# Side-chain replacements in a nanobody designed against pyridoxamine 5'-phosphate oxidase

Target, a pyridoxamine 5'-phosphate oxidase from Actinomycetota (possibly one domain of it): MEIDEARMEVLSEQECLKLLGSVAVGRVVYTVRALPAVQPVNFVVDSGGVVFRTGEGTKFALAVRGAIVAFEADEFDLENRTGWDVTVTGHAREIHDPQEVARLRRVLRPWAPGVKEHFIRIAPEIVTGRRLVRPAVEAPAEER

Starting nanobody (VHH): EVQLVESGGGLVQAGGSLRLSCVASGIDVEKFLMAWYRQPPGNERDWVATIHRLQIDYADSVKGRFTVSRDNAKNTLYLQMNSLEPEDTATYYCWDFFSQIWGQGTLVTVSS

Here is the predicted structure of the unmutated complex.
């Protein structure tokens, strides 16, 4: 039965990073006291890594610095049942270079209120992603 | 390959309005982080506004006067500039963060 022509495509690292560039929110998966935890963050992809902001002294901020974490983002079209997911796993380290911080501040504006002056980069040590595709419905011969 | 082409610049009197366009190819303006910058004569580029999906942020100096929008079918980003002041005189650039590509710029001159 092949009426549903859906297939899963495994994505290259370059494709994964480009897809991450097309969305604004993902989630960091981290460990605190040996338990998994998940924190949504707004983010950008910069220099191949995932960059997000955090506040001082929160449980999340303390748990991710210097740790190996995962980051996941996705986008699904519910009507067409297509979409993609990307996971980046790697060390999360704070960015201290003032020029980098100033540049990233312009493009990574926090959604939630509060001071979030720490910029964290997740190194893309393991990058995996998949895309669920379906053949497009044939478009009209000419668009107007 | 990402290409960005700005247009719509020109001479306008203080208090006037102007709408800039940035036609993009190779990147989807609906989804990717895009920005407007401006470079006043003899100065460095200054950030004007950023748009990513539905999130739009403005520099304090233009907030309330400038509005970013887009037409996704034309893959075009717009900057509506109202209540223009002579200090808004600059070459305006659109920019794609992911690719780091800039457009060629469009000159806006605001006369007193």
């Amino acid at each position: 039965m092949e009426i549903d022509e859906a297939r899963m495509e495994v994505l290259s690292e370059q494709e994964c990073l480009k897809l991450l560039g097309s969305v604004a929110v993902g989630r960091v998966v981290y460990t605190v006291r040996a338990l998994p935890a998940v924190q949504p963050v707004n983010f950008v992809v910069d220099s191949g890594g995932v960059v997000f902001r955090t506040g001082e002294g929160t449980k999340f901020a303390l748990a991710v610095r210097g740790a190996i974490v995962a980051f996941e983002a996705d986008e699904f079209d519910l009507e067409n049942r297509t979409g993609w997911d990307v996971t980046v796993t790697g060390h999360a380290r704070e960015i201290h270079d003032p020029q980098e911080v100033a540049r990233l501040r312009r493009v990574l504006r926090p959604w939630a209120p509060g001071v979030k002056e720490h910029f964290i980069r997740i190194a893309p040590e393991i990058v995996t992603g998949r895309r669920l595709v379906r053949p497009a419905v044939e478009a009209p011969a000419e668009e107007r | 390959e990402v290409q960005l082409v700005e247009s719509g610049g020109g001479l306008v009197q203080a208090g006037g309005s102007l709408r800039l366009s940035c036609v993009a190819s190779g990147i989807d303006v609906e989804k990717f982080l895009m920005a407007w910058y401006r470079q006043p004569p003899g100065n460095e580029r200054d950030w004007v506004a950023t748009i990513h999906r539905l999130q739009i942020d403005y520099a304090d100096s233009v907030k309330g006067r400038f509005t970013v929008s887009r037409d996704n079918a034309k893959n075009t980003l717009y900057l509506q500039m109202n209540s223009l002041e002579p200090e808004d005189t600059a070459t305006y650039y659109c920019w794609d963060f992911f690719s780091q590509i800039w457009g060629q710029g469009t000159l806006v001159t605001v006369s007193s």

The site on the target includes a helix carrying L17, K18, G21 and S22, the loop residues V23 and A24, and the strand residues V44, V45, D46 and E75. A second helix contributes R103, R106 and V107, followed by R109 and W111 in a loop. Numbering is sequential along each chain and follows no antibody scheme.

None of these binders has been made or assayed, and all structures and binding effects are predictions. Each mutant is built on the working design, the best so far, and compared with it.

## Mutant 1: G26N

G26, in the binder's CDR1, only grazes target K18. With asparagine here, predicted binding is essentially unchanged. N26 makes the same marginal contact, so the added amide seems to find no useful partner. The starting nanobody remains the working design.

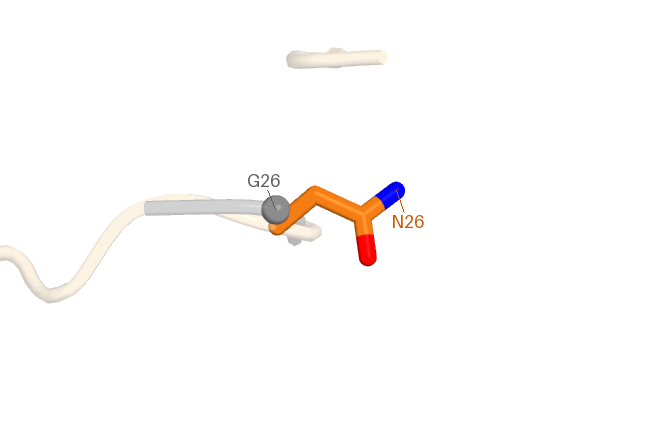
The G26N replacement, with no target residue near enough to draw; in all close-ups the old side chain is gray, the new one orange and the target blue. These views use one predicted model apiece and draw its polar contacts as dashes; the text goes by what most predictions agree on, which may be fewer bonds.

## Mutant 2: K31F and F32Y

In CDR1, K31 rests against target S22 and forms a salt bridge with E75, while F32 lies over target K18, G21 and S22. The double mutant ranks far lower and has no reliable placement on the target. Losing the charge at 31 or adding a hydroxyl at 32 could be responsible, and the two cannot be separated. Neither is kept.

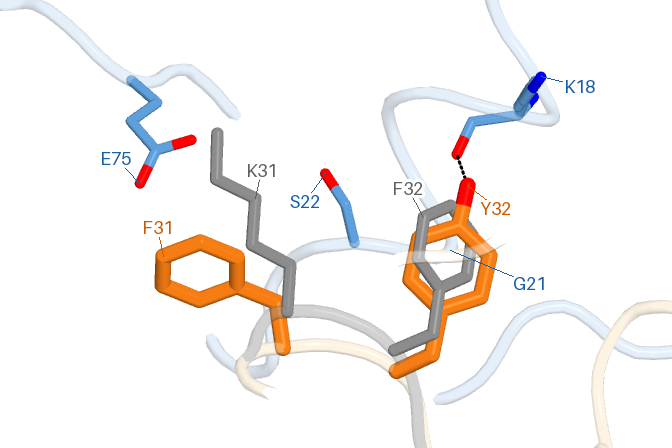
K31F and F32Y beside target K18, G21, S22 and E75.

## Mutant 3: K31H and R53N

K31 and the CDR2 residue R53 both form salt bridges with target E75, and R53 also hydrogen-bonds to the backbone of target S22. Predicted binding is much weaker after these replacements, and the bound arrangement is uncertain. Histidine and asparagine are shorter and largely uncharged, so E75 plausibly loses both partners at once. The pair is dropped.

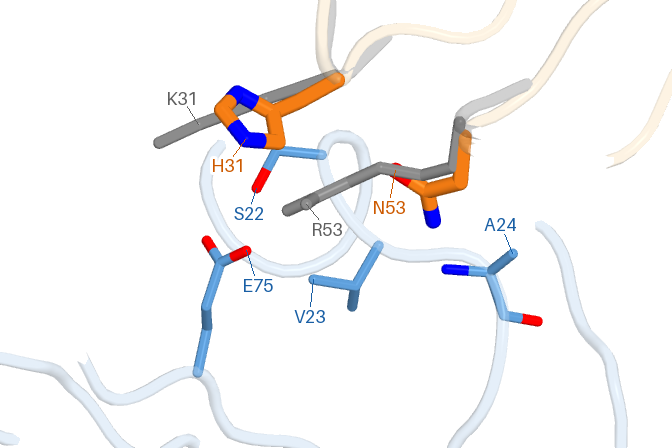
K31H and R53N laid onto the earlier design's pose, with target S22, V23, A24 and E75.

## Mutant 4: R53Y

Here R53, with its bonds to target E75 and the S22 backbone, is replaced alone. Computed binding goes down. Y53 retains the backbone hydrogen bond and leans on target V23 and A24, but cannot form the salt bridge.

Elsewhere, binder D57 gains a salt bridge with target R109 and the binder's G26 backbone bonds to target K18, while binder Q55 stops resting against target W111. The gains apparently do not make up for the losses, most obviously the charge pair with E75. R53 stays.

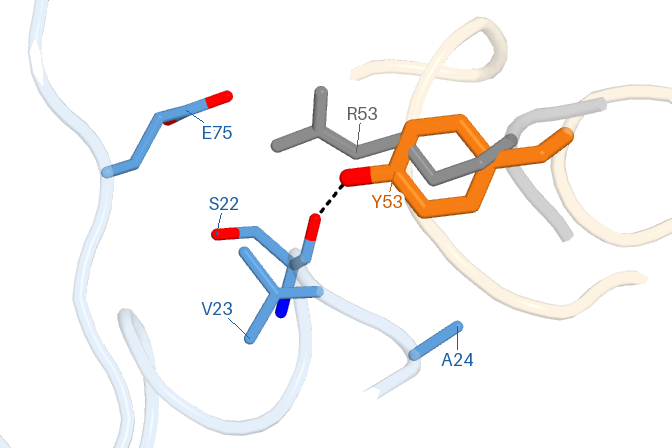
R53Y near target S22, V23, A24 and E75.

## Mutant 5: L33S

L33 of CDR1 makes a nonpolar contact with target V107. The serine mutant comes out far behind in the prediction, with no dependable binding mode. A small polar side chain probably leaves a gap where leucine covers the valine. The working design keeps L33.

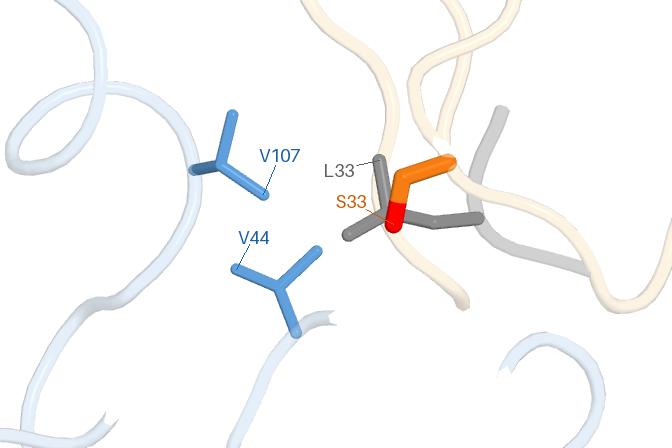
L33S with target V44 and V107.

## Mutant 6: T50S and Q55I

Both positions are in CDR2. T50 just brushes target R106, and Q55 both hydrogen-bonds to target W111 and lies against it. Predicted affinity is higher, and this mutant becomes the working design.

S50 makes faint contact with R106 and V107. I55 stays against W111 without the hydrogen bond, and binder K31 loses its salt bridge with target E75. A branched hydrocarbon may suit the tryptophan ring better than an amide does, but neither replacement is tested alone, so the credit belongs to the pair.

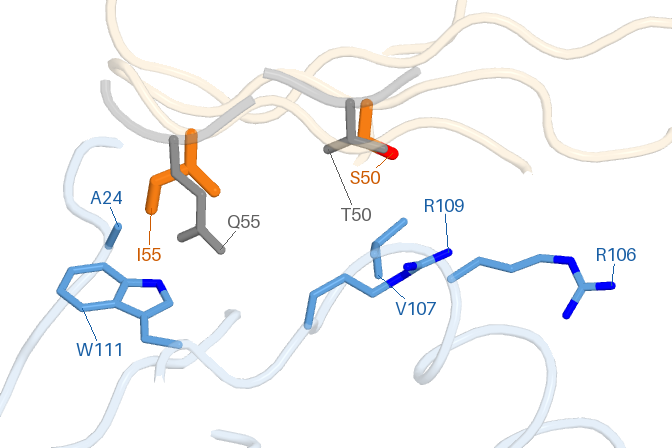
T50S and Q55I with target A24, R106, V107, R109 and W111.

## Mutant 7: F97Q

F97, in CDR3, sits against target V44, D46 and V107. With glutamine, predicted binding is much stronger. Q97 keeps the V44 contact and hydrogen-bonds to the backbone of target V45. Nearby, binder F98 now reaches V45 and binder Q100 forms a hydrogen bond with target D46.

An exposed strand backbone offers polar groups that an amide can satisfy and a phenyl ring cannot. The slimmer side chain may also let the rest of CDR3 settle closer. F97Q joins the working design.

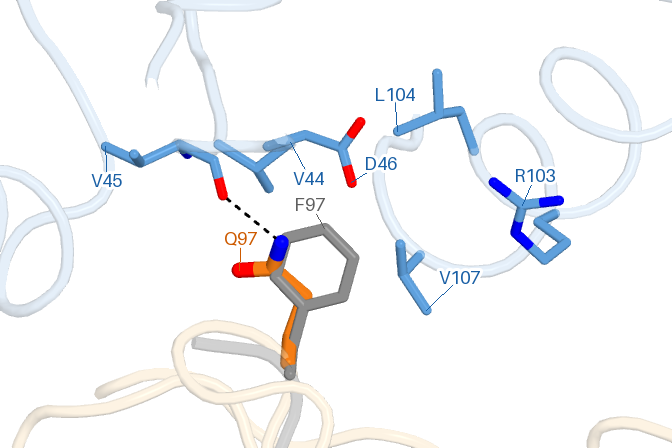
F97Q with target V44, V45, D46, R103, L104 and V107.

## Mutant 8: F32A

F32 covers K18, G21 and S22 on the target helix. Cutting it back to alanine makes computed binding fall sharply and leaves the nanobody's position in doubt. Because G21 has no side chain, the helix offers a shallow surface where a ring can lie close, and a methyl group probably covers little of it. F32 is retained.

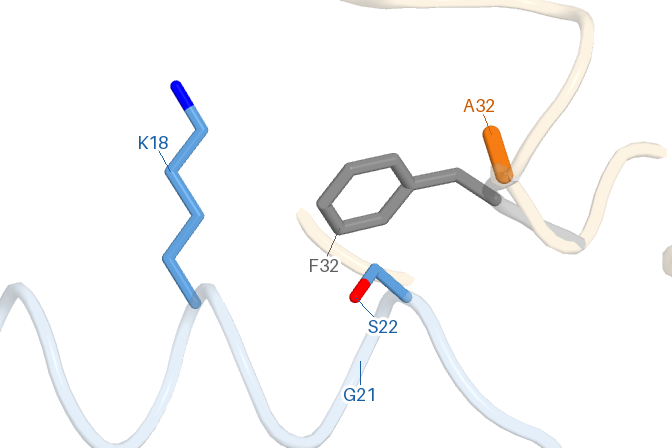
F32A laid onto the earlier design's pose, with target K18, G21 and S22.

## Mutant 9: R53K and Q100Y

R53 bonds to target E75 and the S22 backbone, and Q100 in CDR3 bonds to target D46. This mutant ranks far lower, and no trustworthy complex emerges. Lysine keeps the charge but may be unable to serve both partners as arginine's broad guanidinium group does. Tyrosine may equally fit poorly beside D46. The cause is unresolved, and both are discarded.

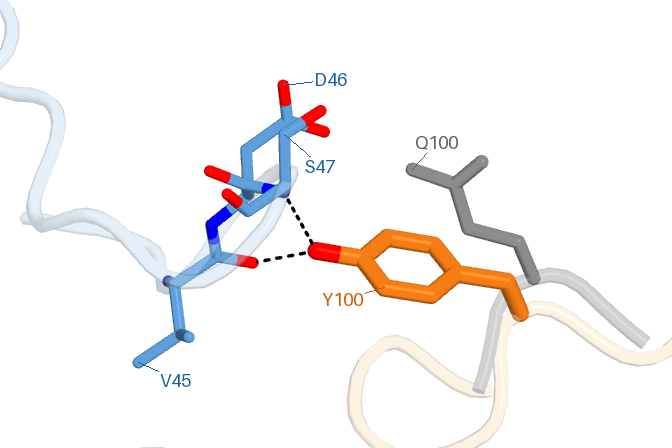
Q100Y near target V45, D46 and S47.

## Mutant 10: H52Q

In the working design, H52 of CDR2 rests on target V23 and A24. Glutamine comes out ahead in the prediction. Q52 still touches A24 and adds hydrogen bonds to the backbone of target G21 and V23. Its flexible amide, both a donor and an acceptor, seems well matched to the backbone where the helix gives way to a loop. H52Q is carried forward.

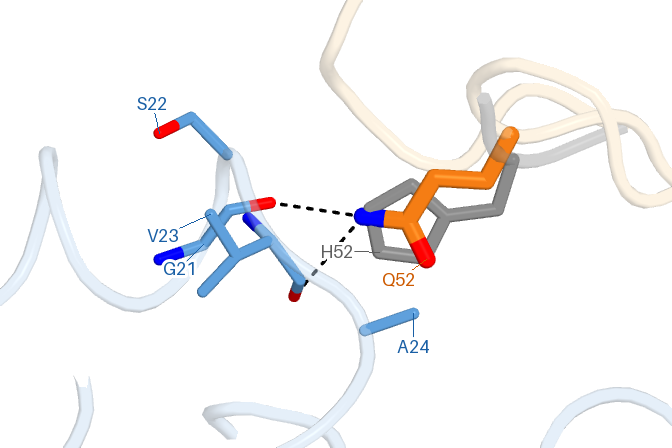
H52Q with target G21, S22, V23 and A24.

## Mutant 11: I27L and Q52R

I27 in CDR1 skims target K18, while Q52 touches target A24 and bonds to the G21 and V23 backbone. Predicted affinity is lower for this pair. L27 has no consistent contact with the target. R52 keeps A24 and V23 but bonds to the backbone of target F43 in place of G21.

The binder's G26 backbone gains a bond to K18 and its Q97 reaches target V107, while its framework residue W47 loses target R109. The longer arginine may shift the fit, although I27L could also contribute. Neither replacement is adopted.

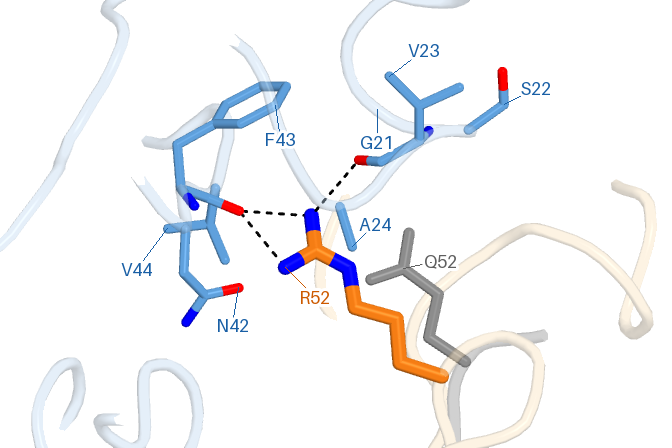
Q52R with target G21, S22, V23, A24, N42, F43 and V44.

## Mutant 12: L33R

L33, the binder's contact with target V107, now becomes arginine. Computed binding drops steeply. R33 still touches V107 and even hydrogen-bonds to its backbone, so the contacts alone do not explain the loss. Partly burying a charge on a nonpolar patch is a likely cost, and together with L33S this suggests a need for a hydrophobic side chain. Leucine stays.

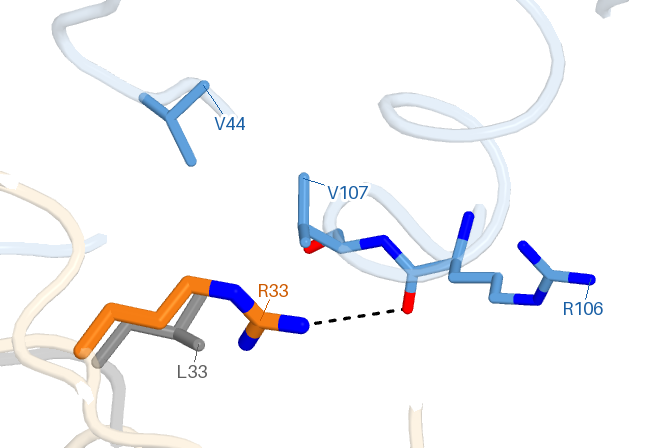
L33R with target V44, R106 and V107.

## Mutant 13: Y58F

Y58 in CDR2 has only a glancing contact with target R109. The phenylalanine mutant ranks about level with the working design. F58 makes no steady contact with the target, which suggests that the hydroxyl contributes little. The working design keeps Y58.

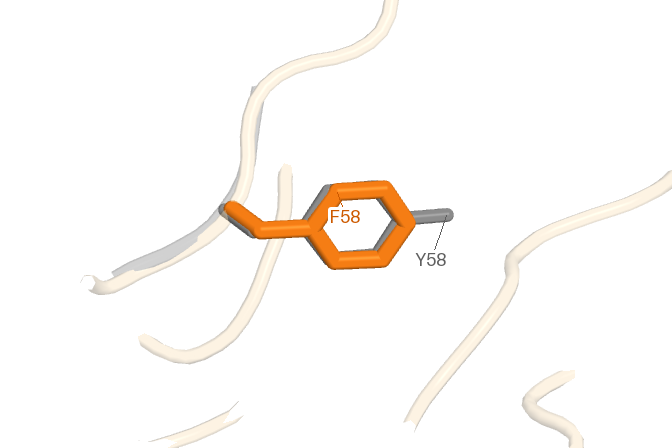
Y58F, with no target residue close enough to be shown.

## Mutant 14: S50Y

S50 lies at the fringe of target R106 and V107. Predicted binding is weaker with tyrosine. Y50 rests against target R109, binder D57 loses its own contact with that arginine, and the binder's G26 backbone bonds to target K18. The ring seems to displace an existing contact in a space that accommodates serine or threonine. S50 remains.

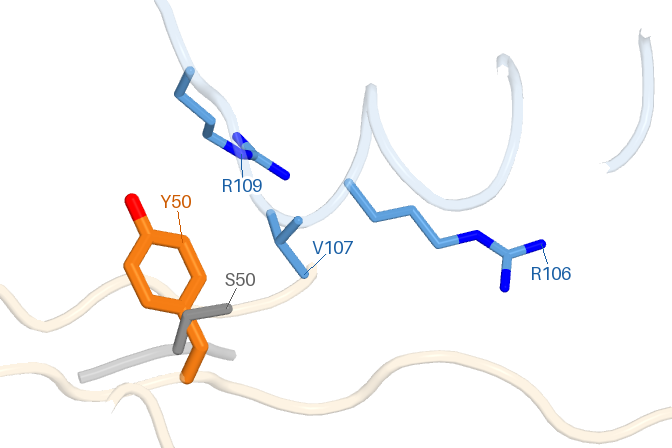
S50Y with target R106, V107 and R109.

## Mutant 15: F32D

The ring of F32, spread across target K18, G21 and S22, gives way to a carboxylate. The mutant ranks lower. D32 only brushes G21 and forms no salt bridge with K18. As with alanine, lost coverage of the helix is the likely cause, though the contacts do not show why aspartate costs less. F32 is kept.

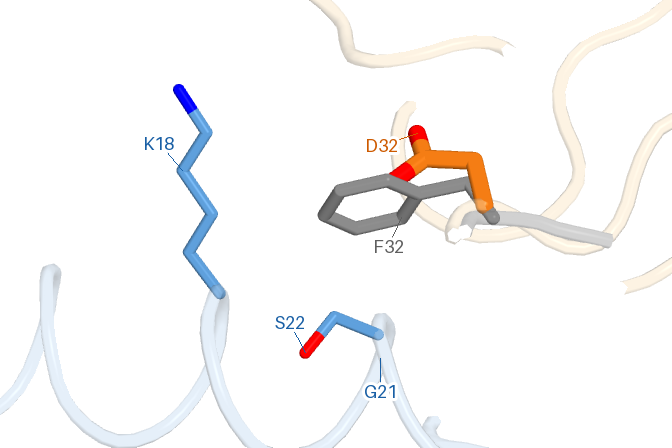
F32D with target K18, G21 and S22.

## Mutant 16: K31S

In the working design, K31 touches target S22 and no longer pairs with E75. With serine, computed binding goes down. S31 still touches S22 and the binder's G26 backbone gains a bond to target K18, so no lost contact accounts for the result. Lysine may help through longer-range attraction to E75. It stays in place.

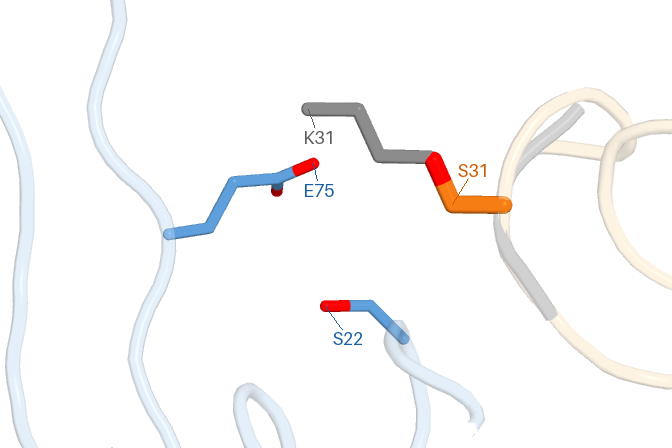
K31S with target S22 and E75.

## Mutant 17: F32Y and R53V

F32 lies on target K18, G21 and S22, and R53 bonds to the S22 backbone and E75. Predicted affinity is far lower with both replaced. Y32 stays over G21 and S22 and bonds to the K18 backbone, but V53 has no lasting target contact. Binder Q52 loses its bonds to the target's G21 and V23 backbone, while binder Q97 picks up target V107.

The loss of these CDR2 polar contacts is a plausible cause, although tyrosine at 32 is never tested alone. The pair is set aside.

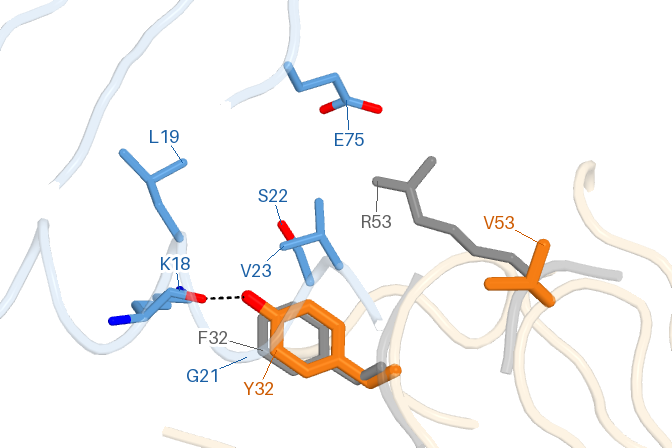
F32Y and R53V with target K18, L19, G21, S22, V23 and E75.

## Mutant 18: F32L and Q52Y

F32 and Q52 meet the target around G21, the ring lying along the helix and the amide bonding to the G21 and V23 backbone. This mutant finishes far behind in the prediction, without a credible docked structure. Leucine lacks the flat ring and tyrosine is unlikely to reproduce the amide's bonds, so either could be responsible. Neither is carried forward.

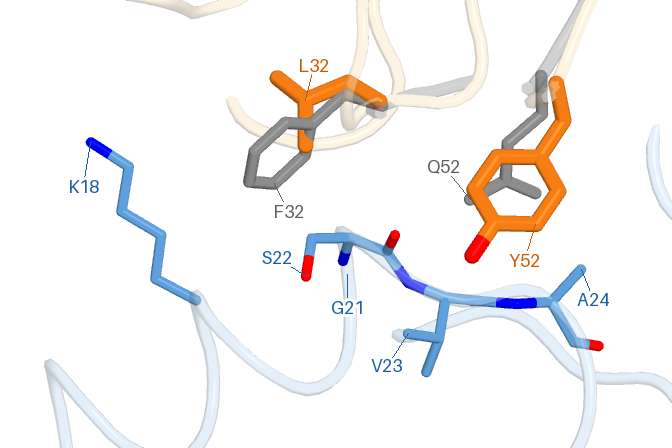
F32L and Q52Y laid onto the earlier design's pose, with target K18, G21, S22, V23 and A24.

## The final design

The best design overall is mutant 10, which carries T50S, H52Q, Q55I and F97Q. Its predicted binding is much stronger than that of the starting nanobody, and its interface is modelled with confidence.

Final sequence: EVQLVESGGGLVQAGGSLRLSCVASGIDVEKFLMAWYRQPPGNERDWVASIQRLIIDYADSVKGRFTVSRDNAKNTLYLQMNSLEPEDTATYYCWDQFSQIWGQGTLVTVSS

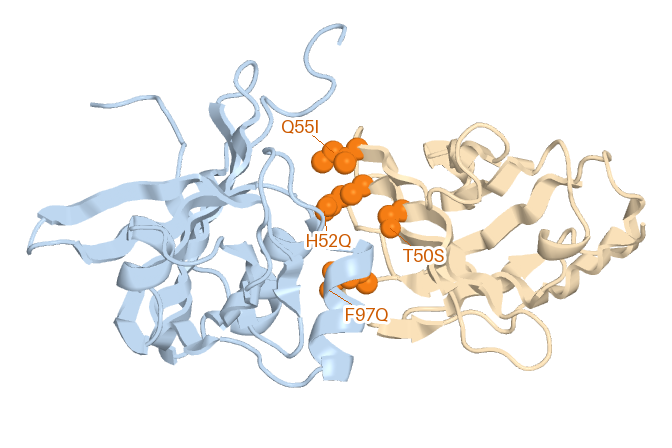
The whole final complex, with the target pale blue, the binder pale orange and the side chains that differ from the start as orange spheres.

## What this target wants from a binder

The predictions favor amides facing the target's exposed backbone. Binder Q97 bonds to V45, and binder Q52 bonds to G21 and V23, each outperforming the ring it replaces. Beside Q52, they favor arginine at 53, which links the target's S22 backbone and E75, and lysine over serine at 31.

They also favor nonpolar cover elsewhere: phenylalanine at binder position 32 over the helix at G21, and leucine at 33 against target V107. Isoleucine at 55 against target W111 and serine at 50 are supported only as a pair.

The rest of the modelled interface is not probed by single replacements. Binder F98 lies on target L17, K18, G21 and V45, W95 on V107, W47 on R106 and R109, and D57 on R109, while Q100 bonds to D46.

The predictions argue against small or acidic residues at 32, polar or charged ones at 33, a bulky ring at 50, and giving up the arginine at 53. The changes tried at peripheral positions 26 and 58 make little difference. A new hydrogen bond is not enough by itself, since several lower-ranking mutants gain one. In these models it helps when the surrounding contacts and chemistry also suit the site.